# Substitutions in a nanobody against a DUF3077 protein

The surface our nanobody covers is a largely hydrophobic patch of helices, with a loop alongside and charged residues at its rim. It belongs to a DUF3077 domain-containing protein from Betaproteobacteria.

Target sequence: MTSRMVALRPMRDLMTRLPTLPVTGGQKVDYAAADPALLVAIAEDAEILVGTMHNGVSAIGQLLANSAVMVEDGTISADCLEALGFLMSELGDMAASCMALAAHCRRETADYNPS

Starting nanobody: QVQLQESGGGLVQAGGSLRLSCAASGTSALFNVDGWYRQAPGKQREWVAGILNDGITNYADFVKGRFTISRDNAKNTVFLQMNSLKPEDTAVYYCNRLDLRNFVDLSPWGKGTQVTVSS

Folding the sequences together gives this model.
Amino acid sequence: MTSRMVALRPMRDLMTRLPTLPVTGGQKVDYAAADPALLVAIAEDAEILVGTMHNGVSAIGQLLANSAVMVEDGTISADCLEALGFLMSELGDMAASCMALAAHCRRETADYNPS
Amino acid sequence: QVQLQESGGGLVQAGGSLRLSCAASGTSALFNVDGWYRQAPGKQREWVAGILNDGITNYADFVKGRFTISRDNAKNTVFLQMNSLKPEDTAVYYCNRLDLRNFVDLSPWGKGTQVTVSS
Repeated sequence: MTSRMVALRPMRDLMTRLPTLPVTGGQKVDYAAADPALLVAIAEDAEILVGTMHNGVSAIGQLLANSAVMVEDGTISADCLEALGFLMSELGDMAASCMALAAHCRRETADYNPS
Repeated sequence: QVQLQESGGGLVQAGGSLRLSCAASGTSALFNVDGWYRQAPGKQREWVAGILNDGITNYADFVKGRFTISRDNAKNTVFLQMNSLKPEDTAVYYCNRLDLRNFVDLSPWGKGTQVTVSS
């Protein structure tokens, strides 16, 4: 793939790269010690995932907004609504984490010039 | 919150083998990766190997096929089989689980398990 698409599996790529980041003696990632190229790759994956998850939540919300009759007549069950609610909650949490991660990586690489 | 406990370390001669275990307790996230790390005296903690939810594995270059990470989902336990051990592998080994929902920080570190490889 030669267009602007860099990663076909951004979640897999992200989860493979994240564990390799250097850490402090505590629980924190040591972004300053990390390879800048790795941080840029992580930021790019995280940014793609934010967009994907935002679009997914928006689409789910639109479907729910247009499904009131199907909920009322029992075509869509309470169990289905509960499952969608849990999924949207997970997507929201993951998107927020990806945004924070990307922001950290971009701050640490603001002056980075690949050669 | 996930809690992790390492075991299986010990003293072994060069060329020998050890199998480390990491017992996890607590609720797992929808997406996570389990990893093994090590820290030798005077050095920074470094990543050794990782395993994703779907079983895909990844290894640091220095492993060179000598270590194998695996997971038993029924026991919520991650293993590191270490073969052909070298004195350079001497370190405290830690496991950790990264959760995408809050991966800005790793989960709390356990006490680790000491691996000592004599020449």

Every structure here is computed, and every effect on binding is predicted by a computational interface score, not measured in an experiment. Numbering runs sequentially along each chain, without an antibody scheme.

At the start, CDR1 lies against target M15, P19 and M94, while CDR2 gathers around target R12 and T16. CDR3 stretches from the target's helices to its loop at V23, Q27 and K28. Each step modifies the working design, meaning the best one so far, and is judged against it.

Step 1. We begin in CDR3 with L98G, replacing a leucine that rests on target L18. The variant is superior by the score and becomes the working design. Glycine only grazes target M15, but other contacts shift: binder L100 reaches target C98 in place of binder F103, binder L52 gains target T16, and binder R101 stops packing against target E90 and D93. Removing bulk may let the loop settle differently.

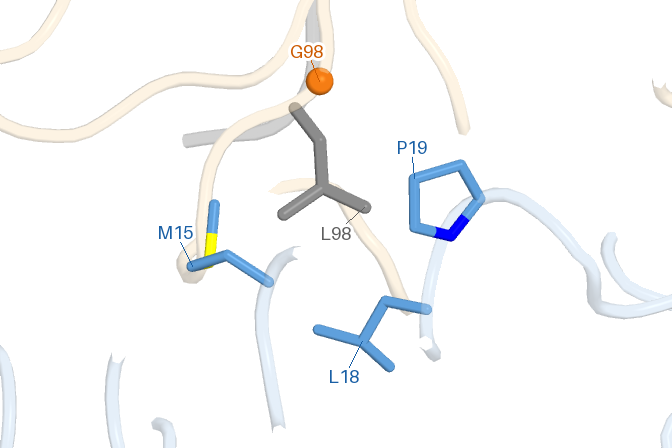
L98G near target M15, L18 and P19, with the old side chain gray, the new one orange and target residues blue. Each close-up shows one of several predicted models, with close polar atoms joined by dashes; the description keeps to bonds found in a majority of the models.

Step 2. Next come D54K in CDR2 and L100P and S107G in CDR3. The aspartate and serine lightly touch target R9 and Q27, respectively, while the leucine nestles against target M11, L14 and C98. The combination underperforms severely in silico, and no reliable bound arrangement emerges. Proline may distort the loop while removing a hydrophobic contact, but we cannot separate the three effects.

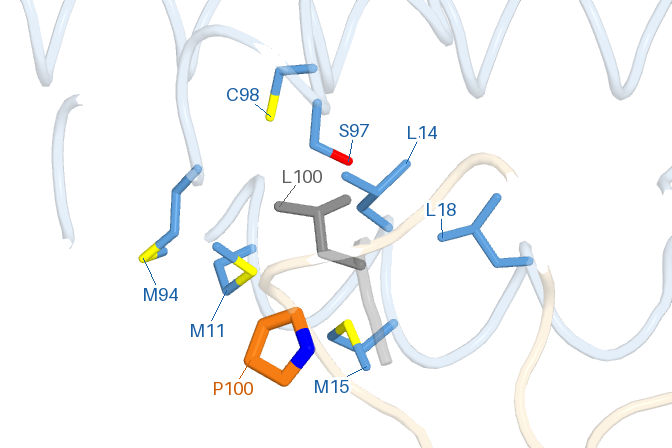
L100P among target M11, L14, M15, M94 and C98.

Step 3. S107W puts tryptophan in place of the CDR3 serine that brushes target Q27. This is expected to reduce affinity, so serine stays. Tryptophan makes the same glancing contact, which suggests that, with these neighbors, its large ring finds nowhere to pack.

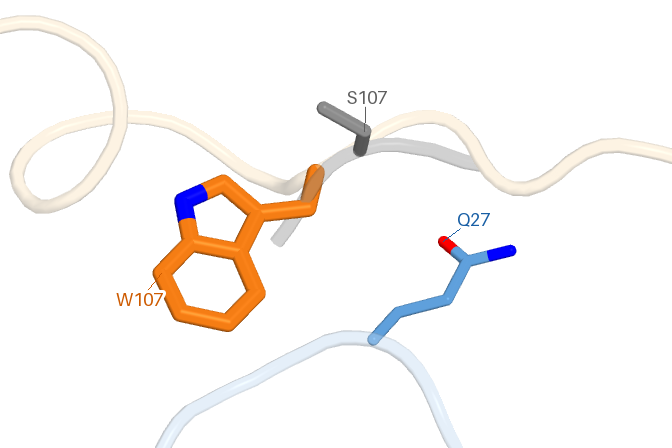
S107W beside target Q27.

Step 4. L100Q changes only the leucine lying against target M11, L14 and C98. The variant is far inferior by the score and cannot be placed on the target with confidence. Glutamine is comparable in size, so the likely problem is a polar amide in a nonpolar hollow.

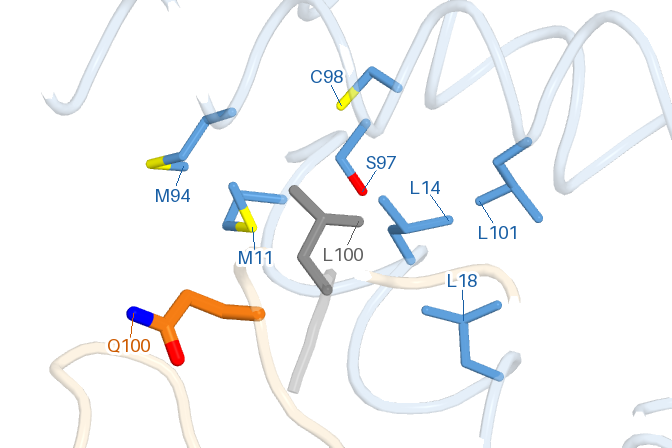
L100Q with target M11, L14, L18, M94 and C98.

Step 5. V104A shortens a CDR3 valine that just reaches target V29. It underperforms in silico. Alanine skims target V29 and Y31, and these faint contacts do not explain the loss, although valine's extra hydrophobic surface may matter.

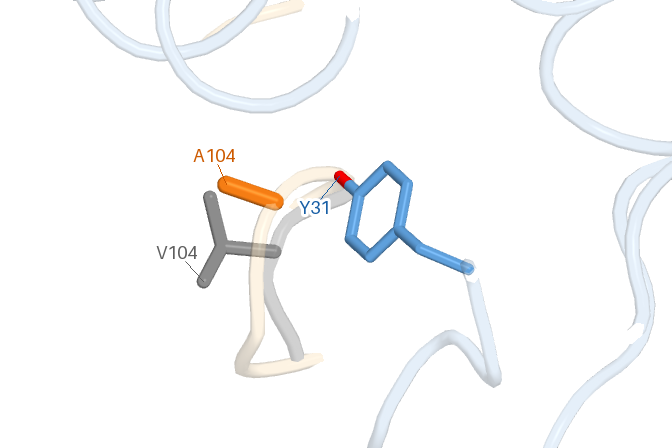
V104A beside target Y31.

Step 6. R101D reverses the charge of a CDR3 arginine that forms a salt bridge with target E90. The score is essentially unchanged, and the working design keeps arginine. Aspartate loses the bridge and makes only marginal contact with target S97. The bridge probably contributes little, as is common for ion pairs exposed to water.

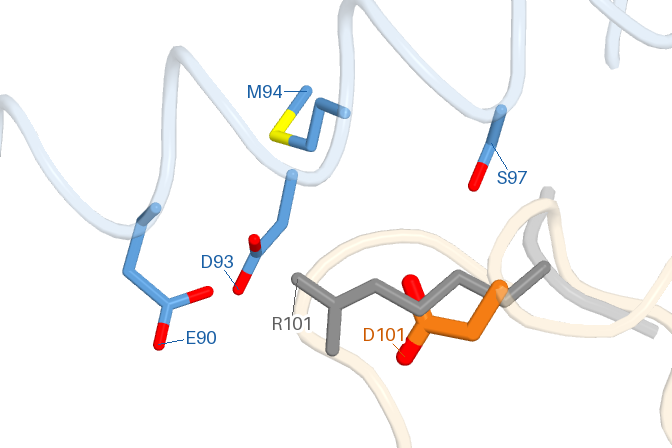
R101D near target E90, D93, M94 and S97.

Step 7. Now we combine L100D, V104L and L106V in CDR3. Binder L100 sits against target M11, L14 and C98, and binder V104 grazes target V29. Binder L106 leans on target V23 and V29 and shares a backbone hydrogen bond with target Q27. The set is expected to reduce affinity sharply, and it yields no trustworthy pose. Burying a charge at position 100 is a plausible cause, although the other substitutions may contribute.

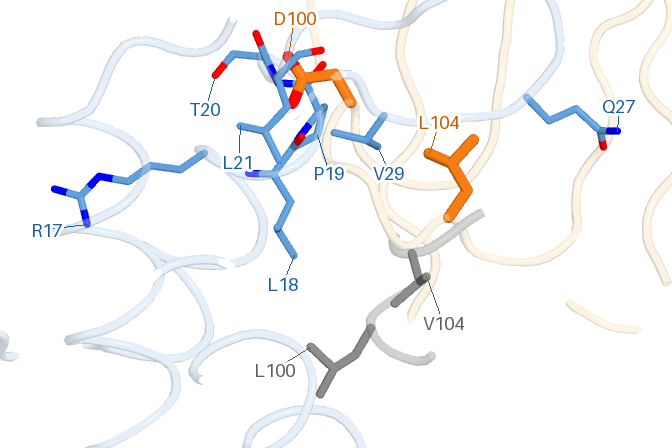
L100D and V104L, with the variant laid onto the earlier design's pose, shown with target L18, P19, Q27 and V29.

Step 8. L100I swaps the leucine touching target M11, L14 and C98 for its isomer. The result is inferior by the score. Isoleucine packs against target L14 and M15 but gives up M11 and C98. Hydrophobicity alone seems insufficient here, since a side chain that branches closer to the backbone apparently fits less well.

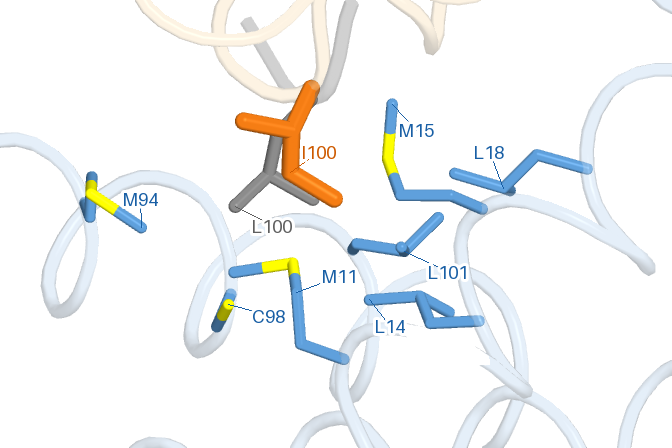
L100I among target M11, L14, M15 and C98.

Step 9. V104N places an amide where valine lightly meets target V29. The variant underperforms in silico, even though asparagine forms a hydrogen bond with target Y31. That bond may not repay the cost of stripping water from the amide and losing valine's nonpolar bulk.

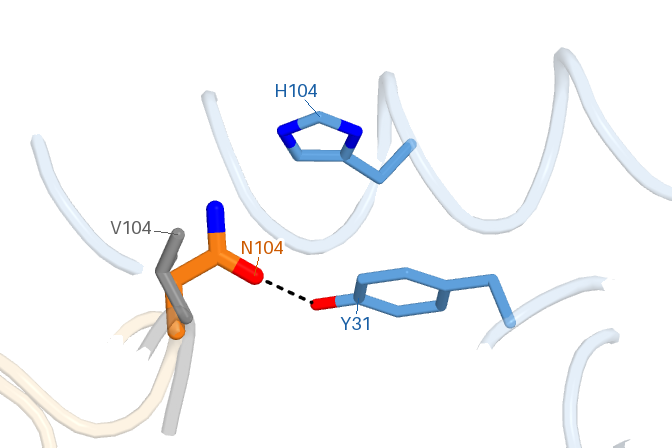
V104N near target Y31 and H104.

Step 10. We move to CDR1 for N32Y, where asparagine makes slight contact with target M15. This is expected to enhance affinity, and we carry it forward. Tyrosine touches that methionine just as faintly, and binder L52 loses its contact with target T16. The contacts leave this gain unexplained.

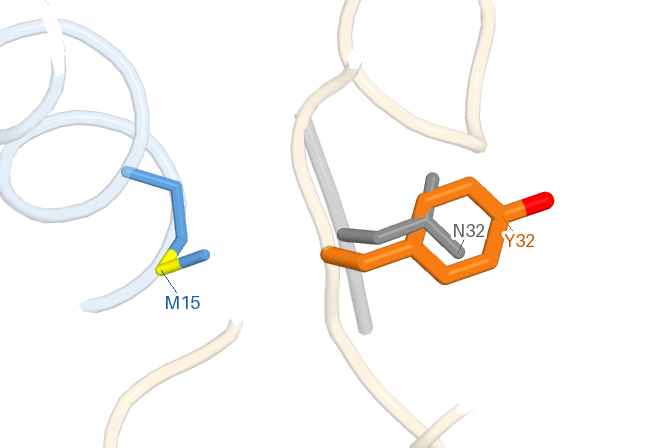
N32Y beside target M15.

Step 11. F31V in CDR1 arrives with R101K and L106E in CDR3. The phenylalanine rests on target M11 and M94, the arginine now only brushes target S97, and the leucine lies along target V23, Q27, K28 and V29. The trio outperforms the working design in silico and is adopted. Valine keeps both methionines and adds target M15, while lysine still brushes target S97. Glutamate retains target Q27 and K28, and binder Y37 loses a hydrogen bond to the backbone of target P19. Valine may fit the methionines more closely, and glutamate may suit the positive charge of target K28, but no single substitution can take the credit.

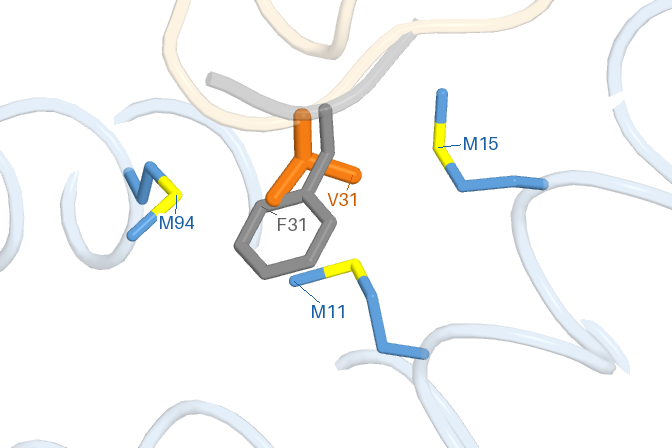
F31V with target M11, M15 and M94.

Step 12. A29S adds a hydroxyl to a CDR1 alanine that has no persistent contact with the target. The two designs are about level by the score, so alanine remains. Serine makes no lasting contact either, which probably explains the indifference.

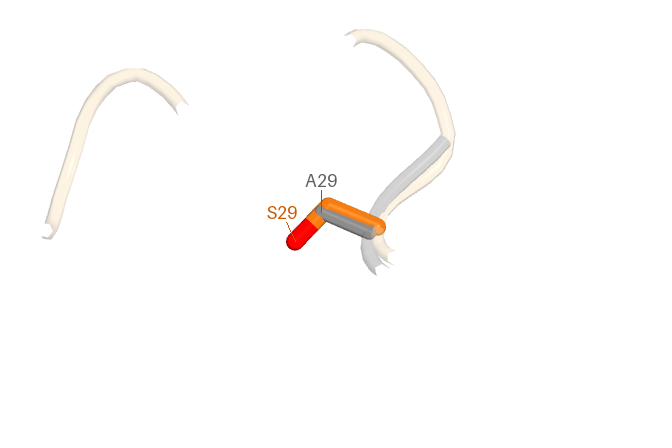
A29S, with no target residue close enough to be drawn.

Step 13. We return to S107W in the present working design, where serine still skims target Q27. This time it is superior by the score, and it is kept. Tryptophan lies against target P19 and V23, and its backbone hydrogen-bonds to that of target Q27. Binder Y37, F103 and V104 gain target P19, V29 and H104, respectively, while binder L100 loses target L14 and binder V104 loses target S97. Since step 3 we have added N32Y, F31V, R101K and L106E, so the outcome depends on that background. Perhaps replacing binder L106 frees target V23 for the ring, though no variant tests this alone.

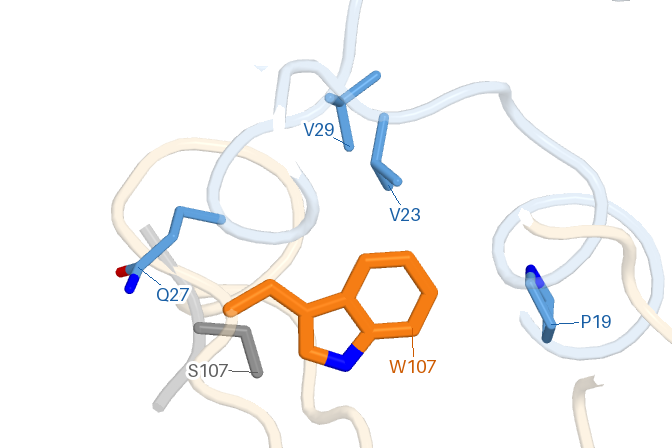
S107W with target P19, V23, Q27 and V29.

Step 14. Here we make I56W in CDR2 with L100F and F103Q in CDR3. The isoleucine contacts target R12, and the leucine contacts target M15, M94 and C98. The phenylalanine covers target L18, P19 and V29, with a backbone hydrogen bond to target Y31. The variant is far inferior by the score. Tryptophan adds target T16, and the new phenylalanine spreads over target M11, L14, M15, L18 and M94, but glutamine merely grazes target S97 and A100. Among other shifts, binder K101 gains a salt bridge with target E90, and binder V31 loses target M94. Losing the ring at 103 may outweigh the added contacts, or the larger residues may displace their neighbors.

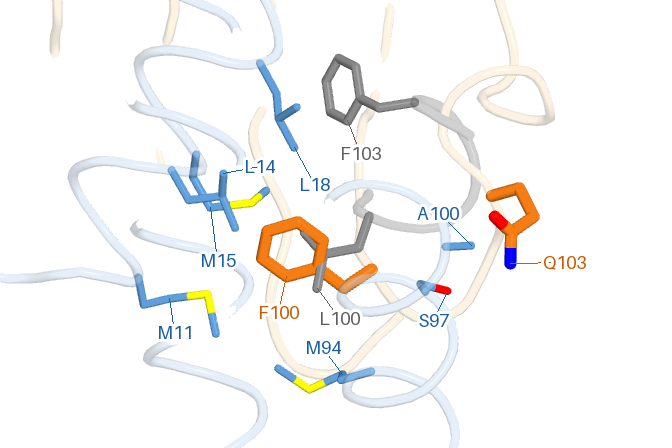
L100F and F103Q with target M11, L14, M15, L18, M94, S97 and A100.

Step 15. F103L alone replaces the ring covering target L18, P19 and V29. It is expected to reduce affinity. Leucine loses that packing and the backbone bond to target Y31, and only just reaches target S97 and A100. Binder L100 and Y37 gain contacts, but binder V31 and V104 lose some. Both replacements at 103 leave the same patch, suggesting that it takes a broad aromatic side chain to stay there.

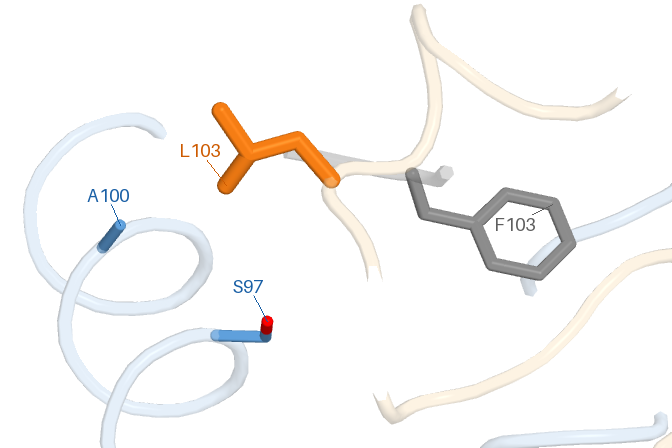
F103L near target S97 and A100, with the old binder laid onto the new pose.

Step 16. L52K in CDR2 joins D99E and V104I in CDR3. The leucine packs against target R12 and M15, the aspartate grazes target M15, and the valine sits on target A100, L101 and H104. Together they underperform in silico. Lysine keeps leucine's partners and hydrogen-bonds to target T16, glutamate has no stable contact, and isoleucine trades target H104 for S97. Binder Y37 and L100 also lose target P19 and C98, respectively. A positive charge beside target R12, or extra bulk at binder position 104, could be responsible.

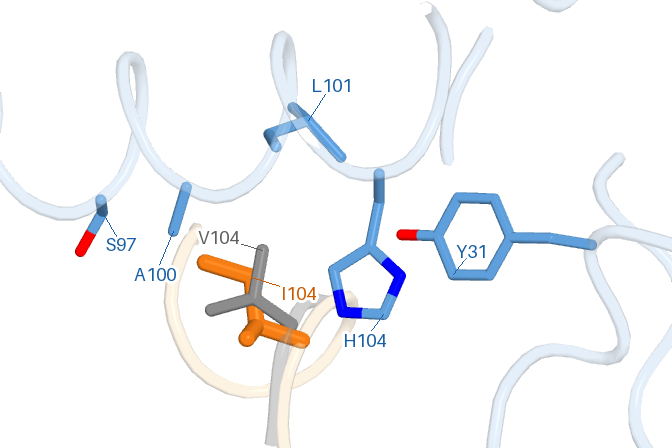
V104I with target S97, A100, L101 and H104.

Step 17. V31I enlarges the CDR1 valine lying among target M11, M15 and M94. Predicted affinity is about the same, and valine stays. Isoleucine meets the same methionines, whose flexible side chains probably accommodate the extra carbon.

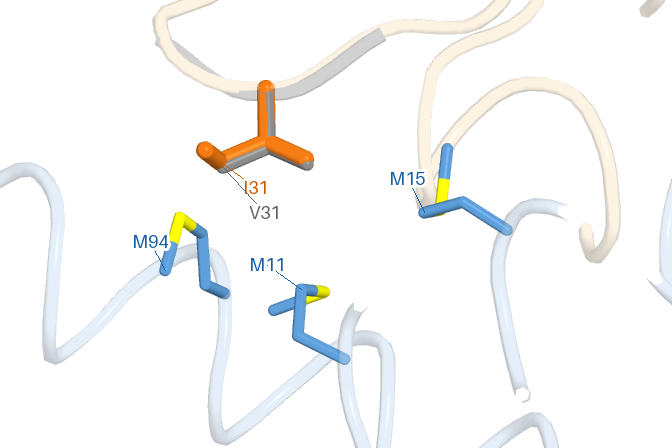
V31I among target M11, M15 and M94.

The best design overall is the one from step 13, carrying F31V, N32Y, L98G, R101K, L106E and S107W. It is far superior to the starting nanobody by the score, and its interface is predicted with confidence.

Final nanobody: QVQLQESGGGLVQAGGSLRLSCAASGTSALVYVDGWYRQAPGKQREWVAGILNDGITNYADFVKGRFTISRDNAKNTVFLQMNSLKPEDTAVYYCNRGDLKNFVDEWPWGKGTQVTVSS

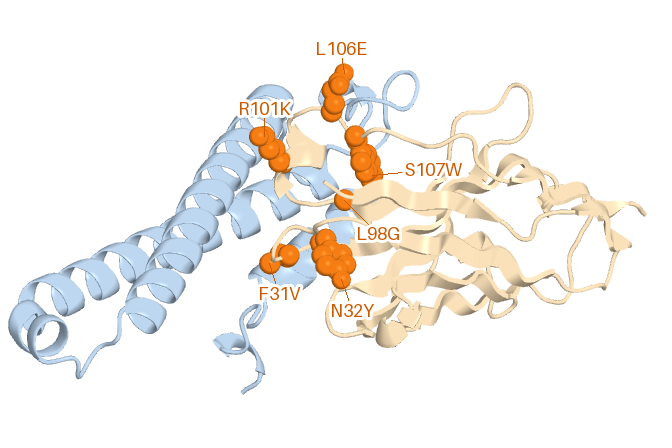
The whole final complex, with the target pale blue, the binder pale orange and side chains that differ from the start as orange spheres.

So what does this target want from a binder? The predictions favor a well-fitted hydrophobic CDR3: leucine at 100 against target M15, M94 and C98, phenylalanine at 103 over target L18, P19 and V29, and valine at 104 against target A100, L101 and H104. They also favor glycine at 98, tyrosine at 32 and, in a background that accommodates it, tryptophan at 107 against target P19 and V23.

Around that center, either valine or isoleucine at binder position 31 suits the target's methionines. Binder L52, I56 and the salt-bridging D54 surround target R12. In the framework, binder Y37 and W47 meet target P19, and binder W109 meets target G26. Binder positions 29 and 101 appear tolerant.

The predictions argue most strongly against a polar residue at binder position 100, and probably against a charge or proline there. They also disfavor isoleucine at 100, losing the ring at 103, and a smaller or polar side chain at 104, even one that adds a hydrogen bond.